# Side-chain edits in a minibinder for a MarR regulator

The target is a MarR family transcriptional regulator from Pseudomonas.

Target sequence: MIDSPTYMNLRLSHVREFFMRNLRPALNRYNVTEQQWRVIHALSHHGPMEFSQLAHQCCIIKASFSSILVRMESAGYISRKKSSSDRRRIIIALKKPGADLFLQLSNDMAINQRELKESLGDDRWSSLLLLIDELDRLVLPLESIVPSDSHP

Starting binder sequence: MSDSERREIIARIVNLMSKLVGLDGEDNEEFRRRLRRFLERKSDEEVRKIYRLAVEIVEILIELLDQ

Structure prediction before any mutation:
């Protein structure tokens, strides 16, 4: 009887809330927004990036991205520096306070992941990670989307 | 598959992924638009594979919440 998009959307919202359970309180504790967290996370995993690449990686529209970076630079989390090879390009990098914040928030998230792993068991947890990894490779490739010079 | 079936599967992927990622406001609309354009360039087989992966992930996560 109940085969409605509204019911499925509610269940998906509960899944997302389960993952955010430990992250949201930690973000509030450090007065960090989800957008700022996505920037810190991307820089920690990929290292320094050009402005447009970082906005794309973080799924943040360019109209709001510059102001987000100004606030993060003022807070000491990141630096912005012109590229030595192309001075029109701005390279964004993580500073020590940003790296320290990443480690603290990652520890809070690891608690949630441990509980999830214990609840699912080793086999299903491993299957979930493999599915997510494969989906990421198929849908949101981190390698060059703009230039066709990406290598296989 | 037919063009109608392809468009419907792409819409389902976009809806599932946007709910899982959970972005707000204009970031969510930009994510949905980018994902749709990305999927429109893929083969029917790739679109079906992406859909199956998204559904499998959602099913595991929903099963966990029902425990």
């Amino acid at each position: 009887m109940i085969d409605s998009p509204t019911y499925m959307n509610l269940r998906l919202s509960h899944v997302r809330e389960f993952f955010m359970r430990n992250l949201r309180p930690a973000l509030n504790r450090y007065n960090v927004t989800e957008q700022q967290w996505r920037v810190i996370h991307a820089l920690s995993h990929h290292g320094p990036m050009e402005f447009s690449q970082l906005a794309h990686q973080c799924c943040i529209i360019k109209a709001s991205f510059s102001s987000i970076l100004v606030r993060m630079e003022s807070a000491g989390y990141i630096s912005r520096k012109k590229s030595s090879s192309d001075r029109r390009r701005i390279i964004i990098a993580l500073k020590k306070p940003g790296a320290d914040l990443f480690l603290q928030l990652s520890n809070d998230m690891a608690i949630n992941q441990r509980e999830l792993k214990e609840s699912l068991g080793d086999d299903r947890w491993s299957s979930l990670l493999l599915l997510i990894d494969e989906l990421d490779r198929l849908v949101l490739p981190l390698e060059s989307i703009v230039p066709s010079d990406s290598h296989p | 598959m037919s063009d109608s079936e392809r468009r419907e599967i792409i819409a389902r992927i976009v809806n599932l992924m946007s709910k899982l990622v959970g972005l707000d406001g204009e970031d969510n609309e930009e994510f949905r638009r980018r994902l749709r354009r990305f999927l429109e360039r893929k083969s029917d087989e790739e679109v079906r594979k992406i859909y199956r992966l998204a559904v499998e992930i959602v099913e595991i996560l929903i099963e966990l919440l029902d425990q």

All structures and binding effects described here are model predictions, and experiments might show something different.

## 1. Positions 62, 66 and 67

At the binder's C-terminal end, Ile62 to Tyr, Asp66 to Glu and Gln67 to Leu are together expected to hurt binding. Originally, Ile62 lies against target Met8 and Arg11, Asp66 forms a salt bridge with that arginine, and Gln67 grazes target Ser119. The variant cannot be placed reliably, so no single edit can be blamed. The starting sequence remains the working design.

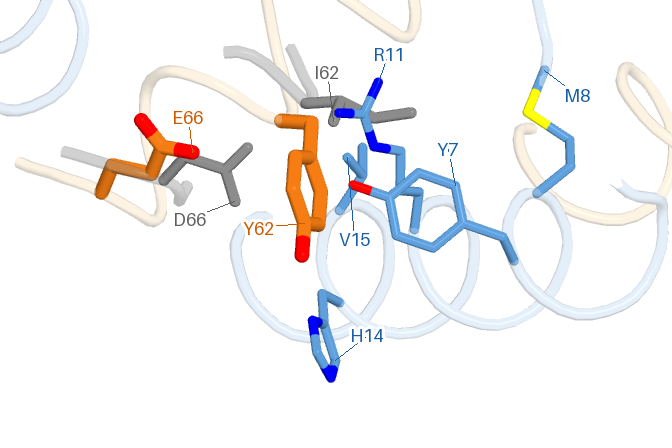
Ile62 to Tyr and Asp66 to Glu, with old side chains gray, new ones orange and target residues, including Met8 and Arg11, blue. In every panel, a dashed line is a polar contact in that particular model; the description keeps to bonds found in a majority of the models.

## 2. Position 34

Arg34 to Ser, in binder helix 2, is expected to hurt and is dropped. The arginine rests against target His56 and hydrogen-bonds to it. Serine is probably too short to do either, although the variant's placement is too uncertain to confirm this.

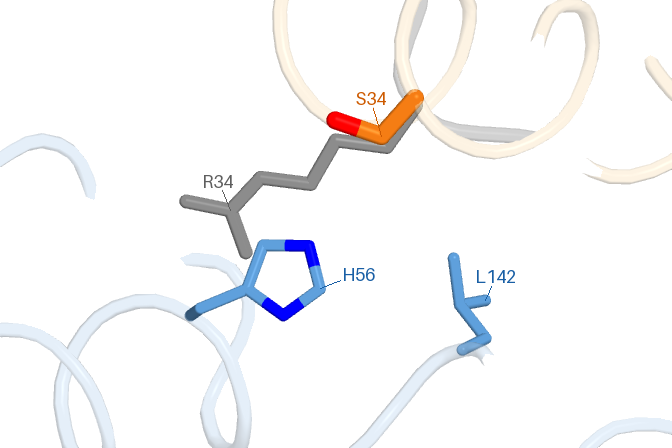
Arg34 to Ser, with target His56 and Leu142.

## 3. Position 58

Little change is expected from Val58 to Thr in helix 3. The similarly shaped threonine keeps the contact with target Leu12 and adds Met8, while binder Ile50 loses target Val139. A hydroxyl seems tolerable here but brings no advantage, so valine stays.

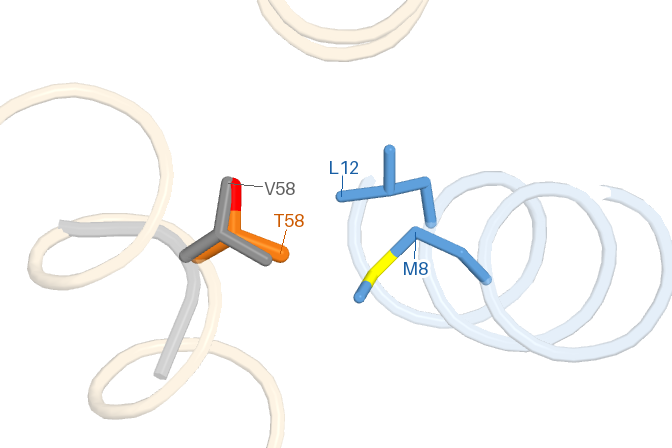
Val58 to Thr, with target Met8 and Leu12.

## 4. Position 53

Leu53 to His, also in helix 3, is expected to hurt greatly. Leucine fits against target Glu134 and Leu135, whereas the variant has no dependable modelled arrangement. A flat, polar ring plausibly makes a poor substitute for an aliphatic chain here. Leu53 is retained.

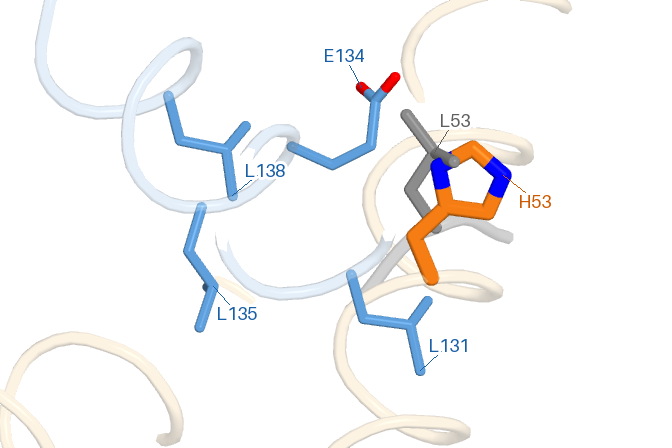
Leu53 to His, with target Leu131, Glu134, Leu135 and Leu138.

## 5. Positions 16, 30 and 49

Leu16 to Ala, Glu30 to Leu and Lys49 to Tyr, one in each helix, are jointly expected to help. Ala16 gives up most contact with target Leu12, while Leu30 keeps target Ile61 and adds Cys59. Tyr49 trades a salt bridge to target Glu134 for a hydrogen bond and lies against both Glu134 and Leu138. Binder Val21 also gains a backbone hydrogen bond to target Arg16.

Broader nonpolar contact may explain the gain, though the contributions cannot be separated. This variant becomes the working design.

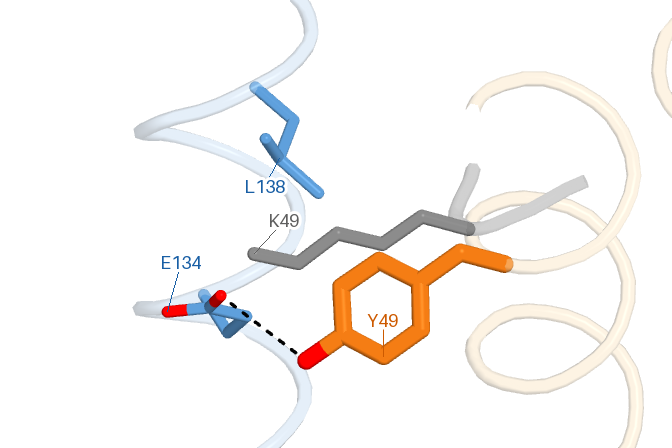
Lys49 to Tyr, with target Glu134 and Leu138.

## 6. Position 35

In helix 2, Leu35 to Met is expected to make little difference and is not adopted. Leucine only brushes target Val139, while methionine settles against Val139 and Leu142, and binder Leu65 picks up target Phe18. The contacts do not explain why these additions bring no benefit.

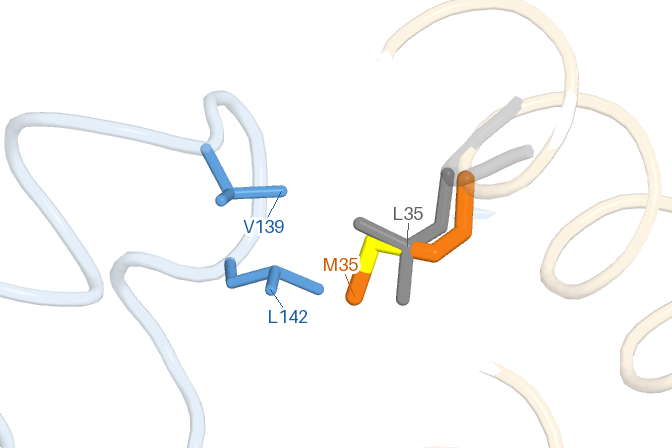
Leu35 to Met, with target Val139 and Leu142.

## 7. Positions 30, 56 and 66

Combining Leu30 to Gln, Glu56 to Arg and Asp66 to Asn is expected to hurt. Gln30 keeps target Ile61 but loses Cys59. In helix 3, Arg56 preserves contact with target Leu131, and Asn66 hydrogen-bonds to target Arg11, which Asp66 only skims in the working design. Poorer nonpolar coverage of the target's Cys59 loop is one possible cause. None of the edits is kept.

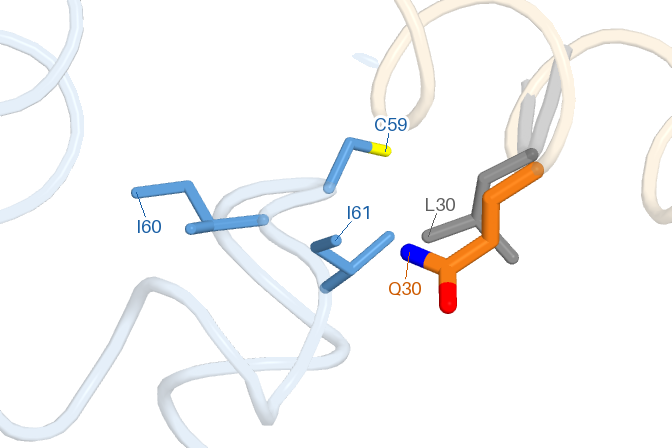
Leu30 to Gln, with target Cys59, Ile60 and Ile61.

## 8. Position 59

Glu59 to Tyr, in helix 3, is expected to hurt severely and is discarded. The glutamate makes only glancing contact with target Met1, and the variant cannot be positioned with confidence. So slight a contact does not explain so large an effect.

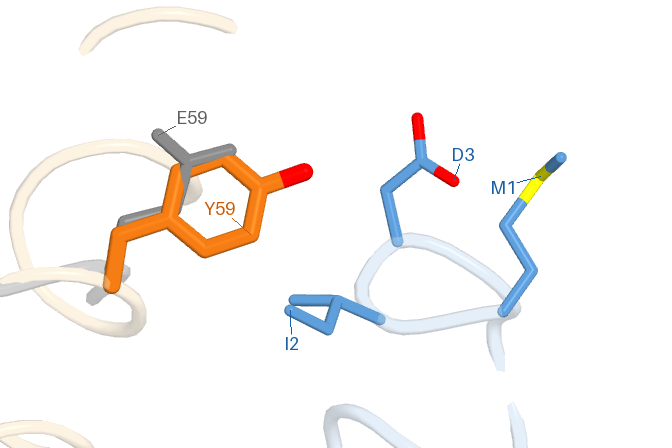
Glu59 to Tyr, with target Met1, Ile2 and Asp3.

## 9. Position 16

Ala16 to Val, in helix 1, is expected to be neutral. Valine restores closer contact with target Leu12, and binder Leu65 gains target Phe18. Extra coverage of Leu12 may be redundant, since binder Leu20 and Val58 already reach it. Alanine stays.

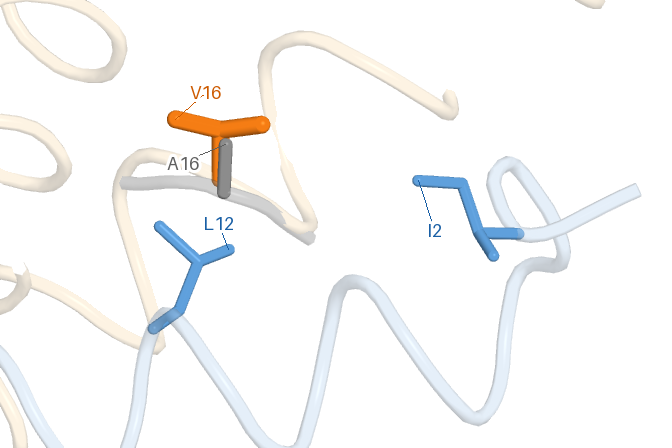
Ala16 to Val, with target Ile2 and Leu12.

## 10. Positions 16, 20 and 26

Ala16 to Phe, Leu20 to Met and Glu26 to Pro are expected to hurt as a set. In helix 1, Phe16 reaches target Leu12 and Leu135, and Met20 adds target Phe19 to Leu12 and Val15. In helix 2, Pro26 loses target Ile61.

Hydrogen bonds shift along helix 1, and binder Asp27 loses both its hydrogen bond to target Gln35 and its salt bridge to target Arg38. Proline may disturb its neighbour, or the new helix 1 side chains may displace the binder. The working design is unchanged.

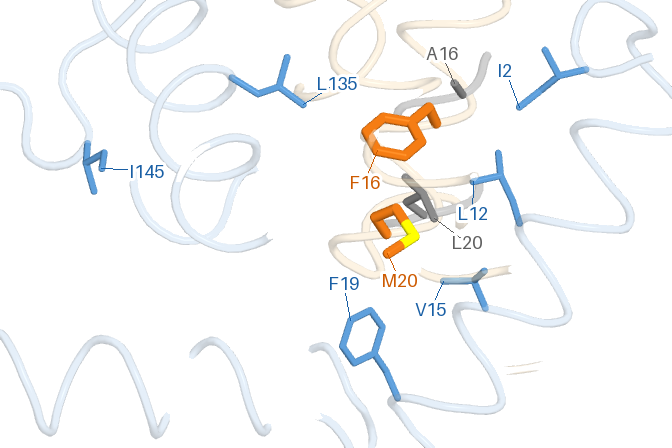
Leu20 to Met and Ala16 to Phe, with target residues including Leu12, Val15, Phe19 and Leu135.

## 11. Position 62

On its own, Ile62 to Phe in helix 3 is expected to hurt, so isoleucine stays. Either residue leans on target Arg11, and binder Val55 and Leu65 even gain target Met8 and Phe18, respectively. The contacts leave the loss unexplained, though variant 1 is also consistent with an aromatic ring fitting poorly here.

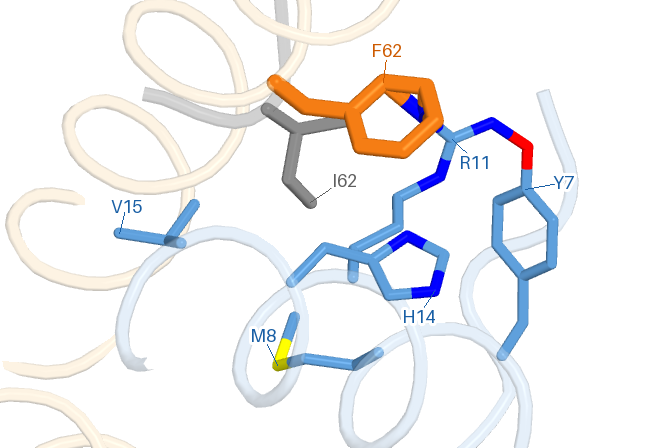
Ile62 to Phe, with target Tyr7, Met8, Arg11, His14 and Val15.

## 12. Positions 12, 23 and 61

Arg12 to Lys, Leu23 to Val and Leu61 to Phe are together expected to hurt greatly. In the working design, Arg12 hardly reaches target Ile2, the loop residue Leu23 meets target Arg38 and Cys59, and Leu61 nestles among target Val15, Phe19 and Leu128. Phenylalanine might crowd that pocket, or valine might fall short, but the variant's geometry is unresolved. All three edits are dropped.

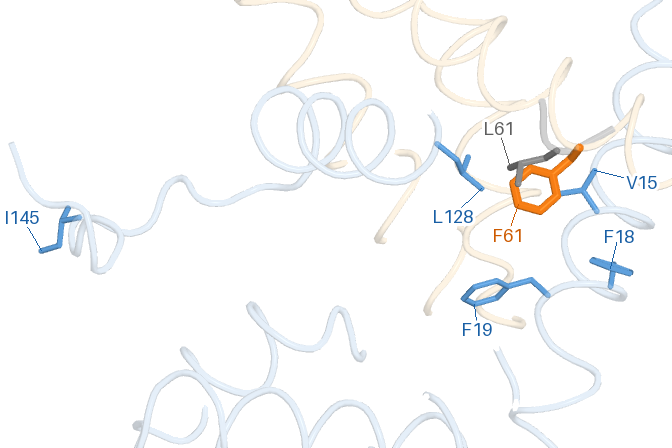
Leu61 to Phe, with target residues including Val15, Phe18, Phe19 and Leu128.

## 13. Position 12

No appreciable effect is expected from Arg12 to Leu in helix 1, and it is not carried forward. The faint contact with target Ile2 disappears, while binder Ile60 gains target Arg124. The position appears peripheral, which hints that the other edits caused the loss in variant 12.

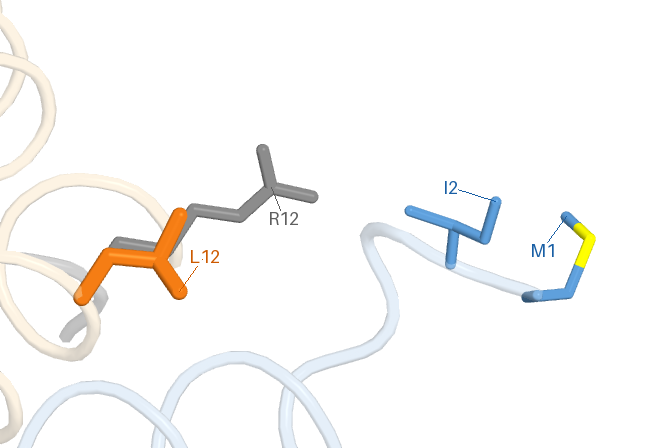
Arg12 to Leu, with target Met1 and Ile2.

## 14. Positions 30, 34 and 58

A variant with Leu30 to Gln, Arg34 to Lys and Val58 to Ala is expected to hurt and is set aside. Gln30 again loses target Cys59, as does binder Phe31. Lys34 still hydrogen-bonds to target His56 but lacks arginine's bond to that residue's backbone. Ala58 keeps target Leu12, while binder Ile57 loses target Leu128. As in variant 7, a looser fit around target Cys59 may contribute, though neither variant isolates it.

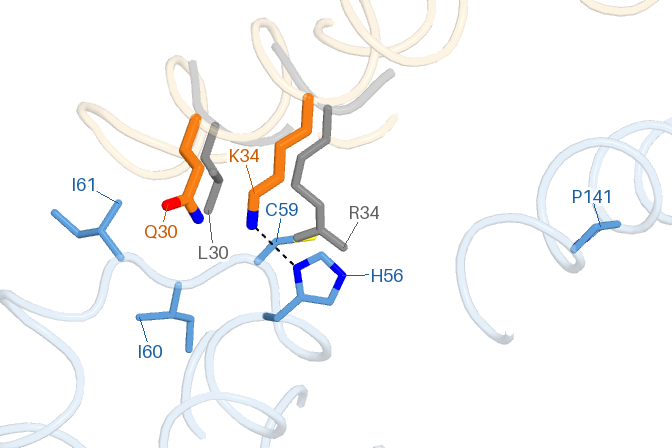
Arg34 to Lys and Leu30 to Gln, with target residues including His56, Cys59 and Ile61.

## 15. Position 38

Phe38 to Val, in helix 2, is expected to help and enters the working design. Phenylalanine touches target Leu138 and Val139. Valine keeps only Val139, but the binder's loop residue Lys42 now hydrogen-bonds to the backbone of target Leu138. The smaller side chain may give that loop room to approach.

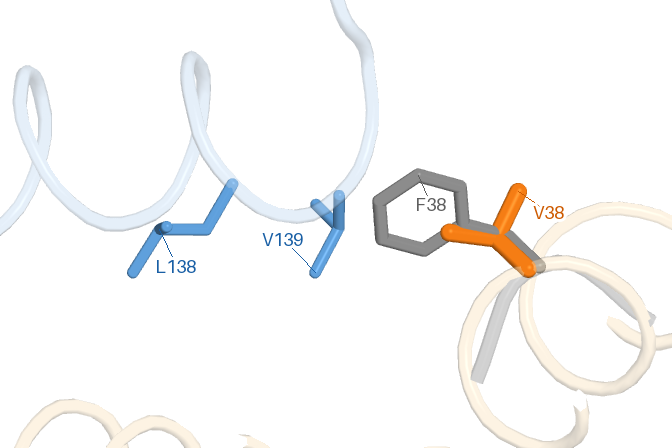
Phe38 to Val, with target Leu138 and Val139.

## 16. Positions 19, 54 and 56

Lys19 to Ala, Ala54 to Val and Glu56 to Gln are expected to help in combination, and all are kept. In helix 1, Ala19 retains target Leu12 but releases Asn9. In helix 3, Val54 reaches target Leu135 where alanine had no consistent partner, and Gln56 stays against target Leu131. Filling space beside Leu135 is a plausible benefit, but removing the two charges could also matter.

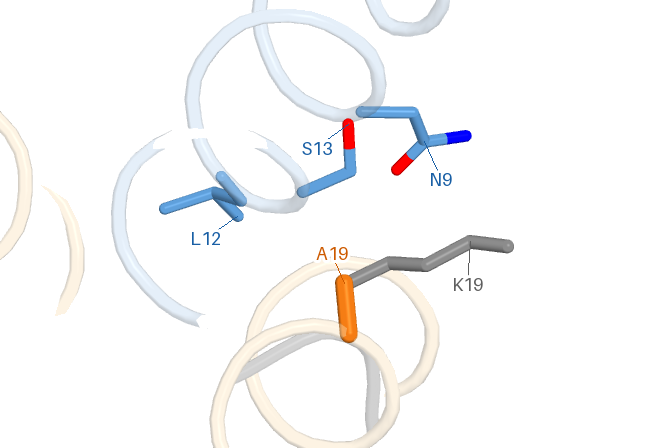
Lys19 to Ala, with target Asn9, Leu12 and Ser13.

## What the predictions favor

Variant 16 is the best design overall and is predicted to bind far better than the start. It combines the edits of variants 5, 15 and 16.

Final binder sequence: MSDSERREIIARIVNAMSALVGLDGEDNELFRRRLRRVLERKSDEEVRYIYRLVVQIVEILIELLDQ

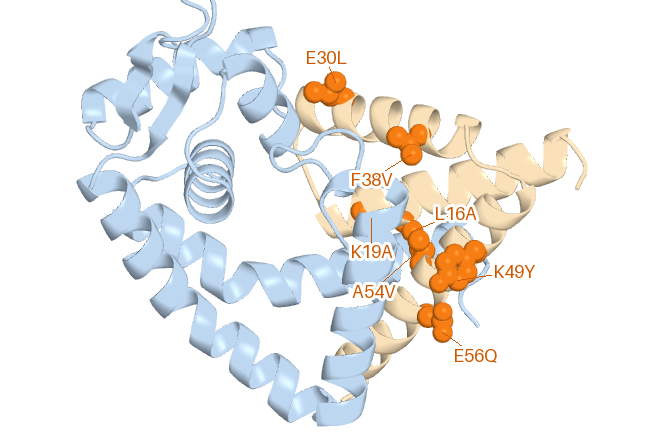
The final complex, with the target pale blue, the binder pale orange and side chains that differ from the start as orange spheres.

The predictions favor an aliphatic face on binder helix 3. Leu53, Val54, Ile57, Ile60, Leu61, Leu64 and Leu65 cover a hydrophobic target surface that includes Val15, Phe18, Phe19, Leu120, Leu128 and Leu135. Binder Met17 and Leu20 extend this face, while small residues suffice at 16 and 19. The favored designs also set leucine at 30 against target Cys59 and Ile61, and valine at 38 against target Val139.

Around this core, the models favor polar groups with the reach to meet their partners: binder Asp27 with target Gln35 and Arg38, Arg34 with target His56, Tyr49 with target Glu134, and the acidic Glu63 and Asp66 with target Arg124 and Arg11, respectively.

They disfavor histidine at 53, tyrosine at 59, phenylalanine at 62 and serine at 34. Glutamine at 30, proline at 26 and phenylalanine at 61 are suspect, but appear only alongside other edits. Added contact alone often brings no predicted gain, so the better prospect is a side chain that fits its space while preserving the surrounding polar bonds.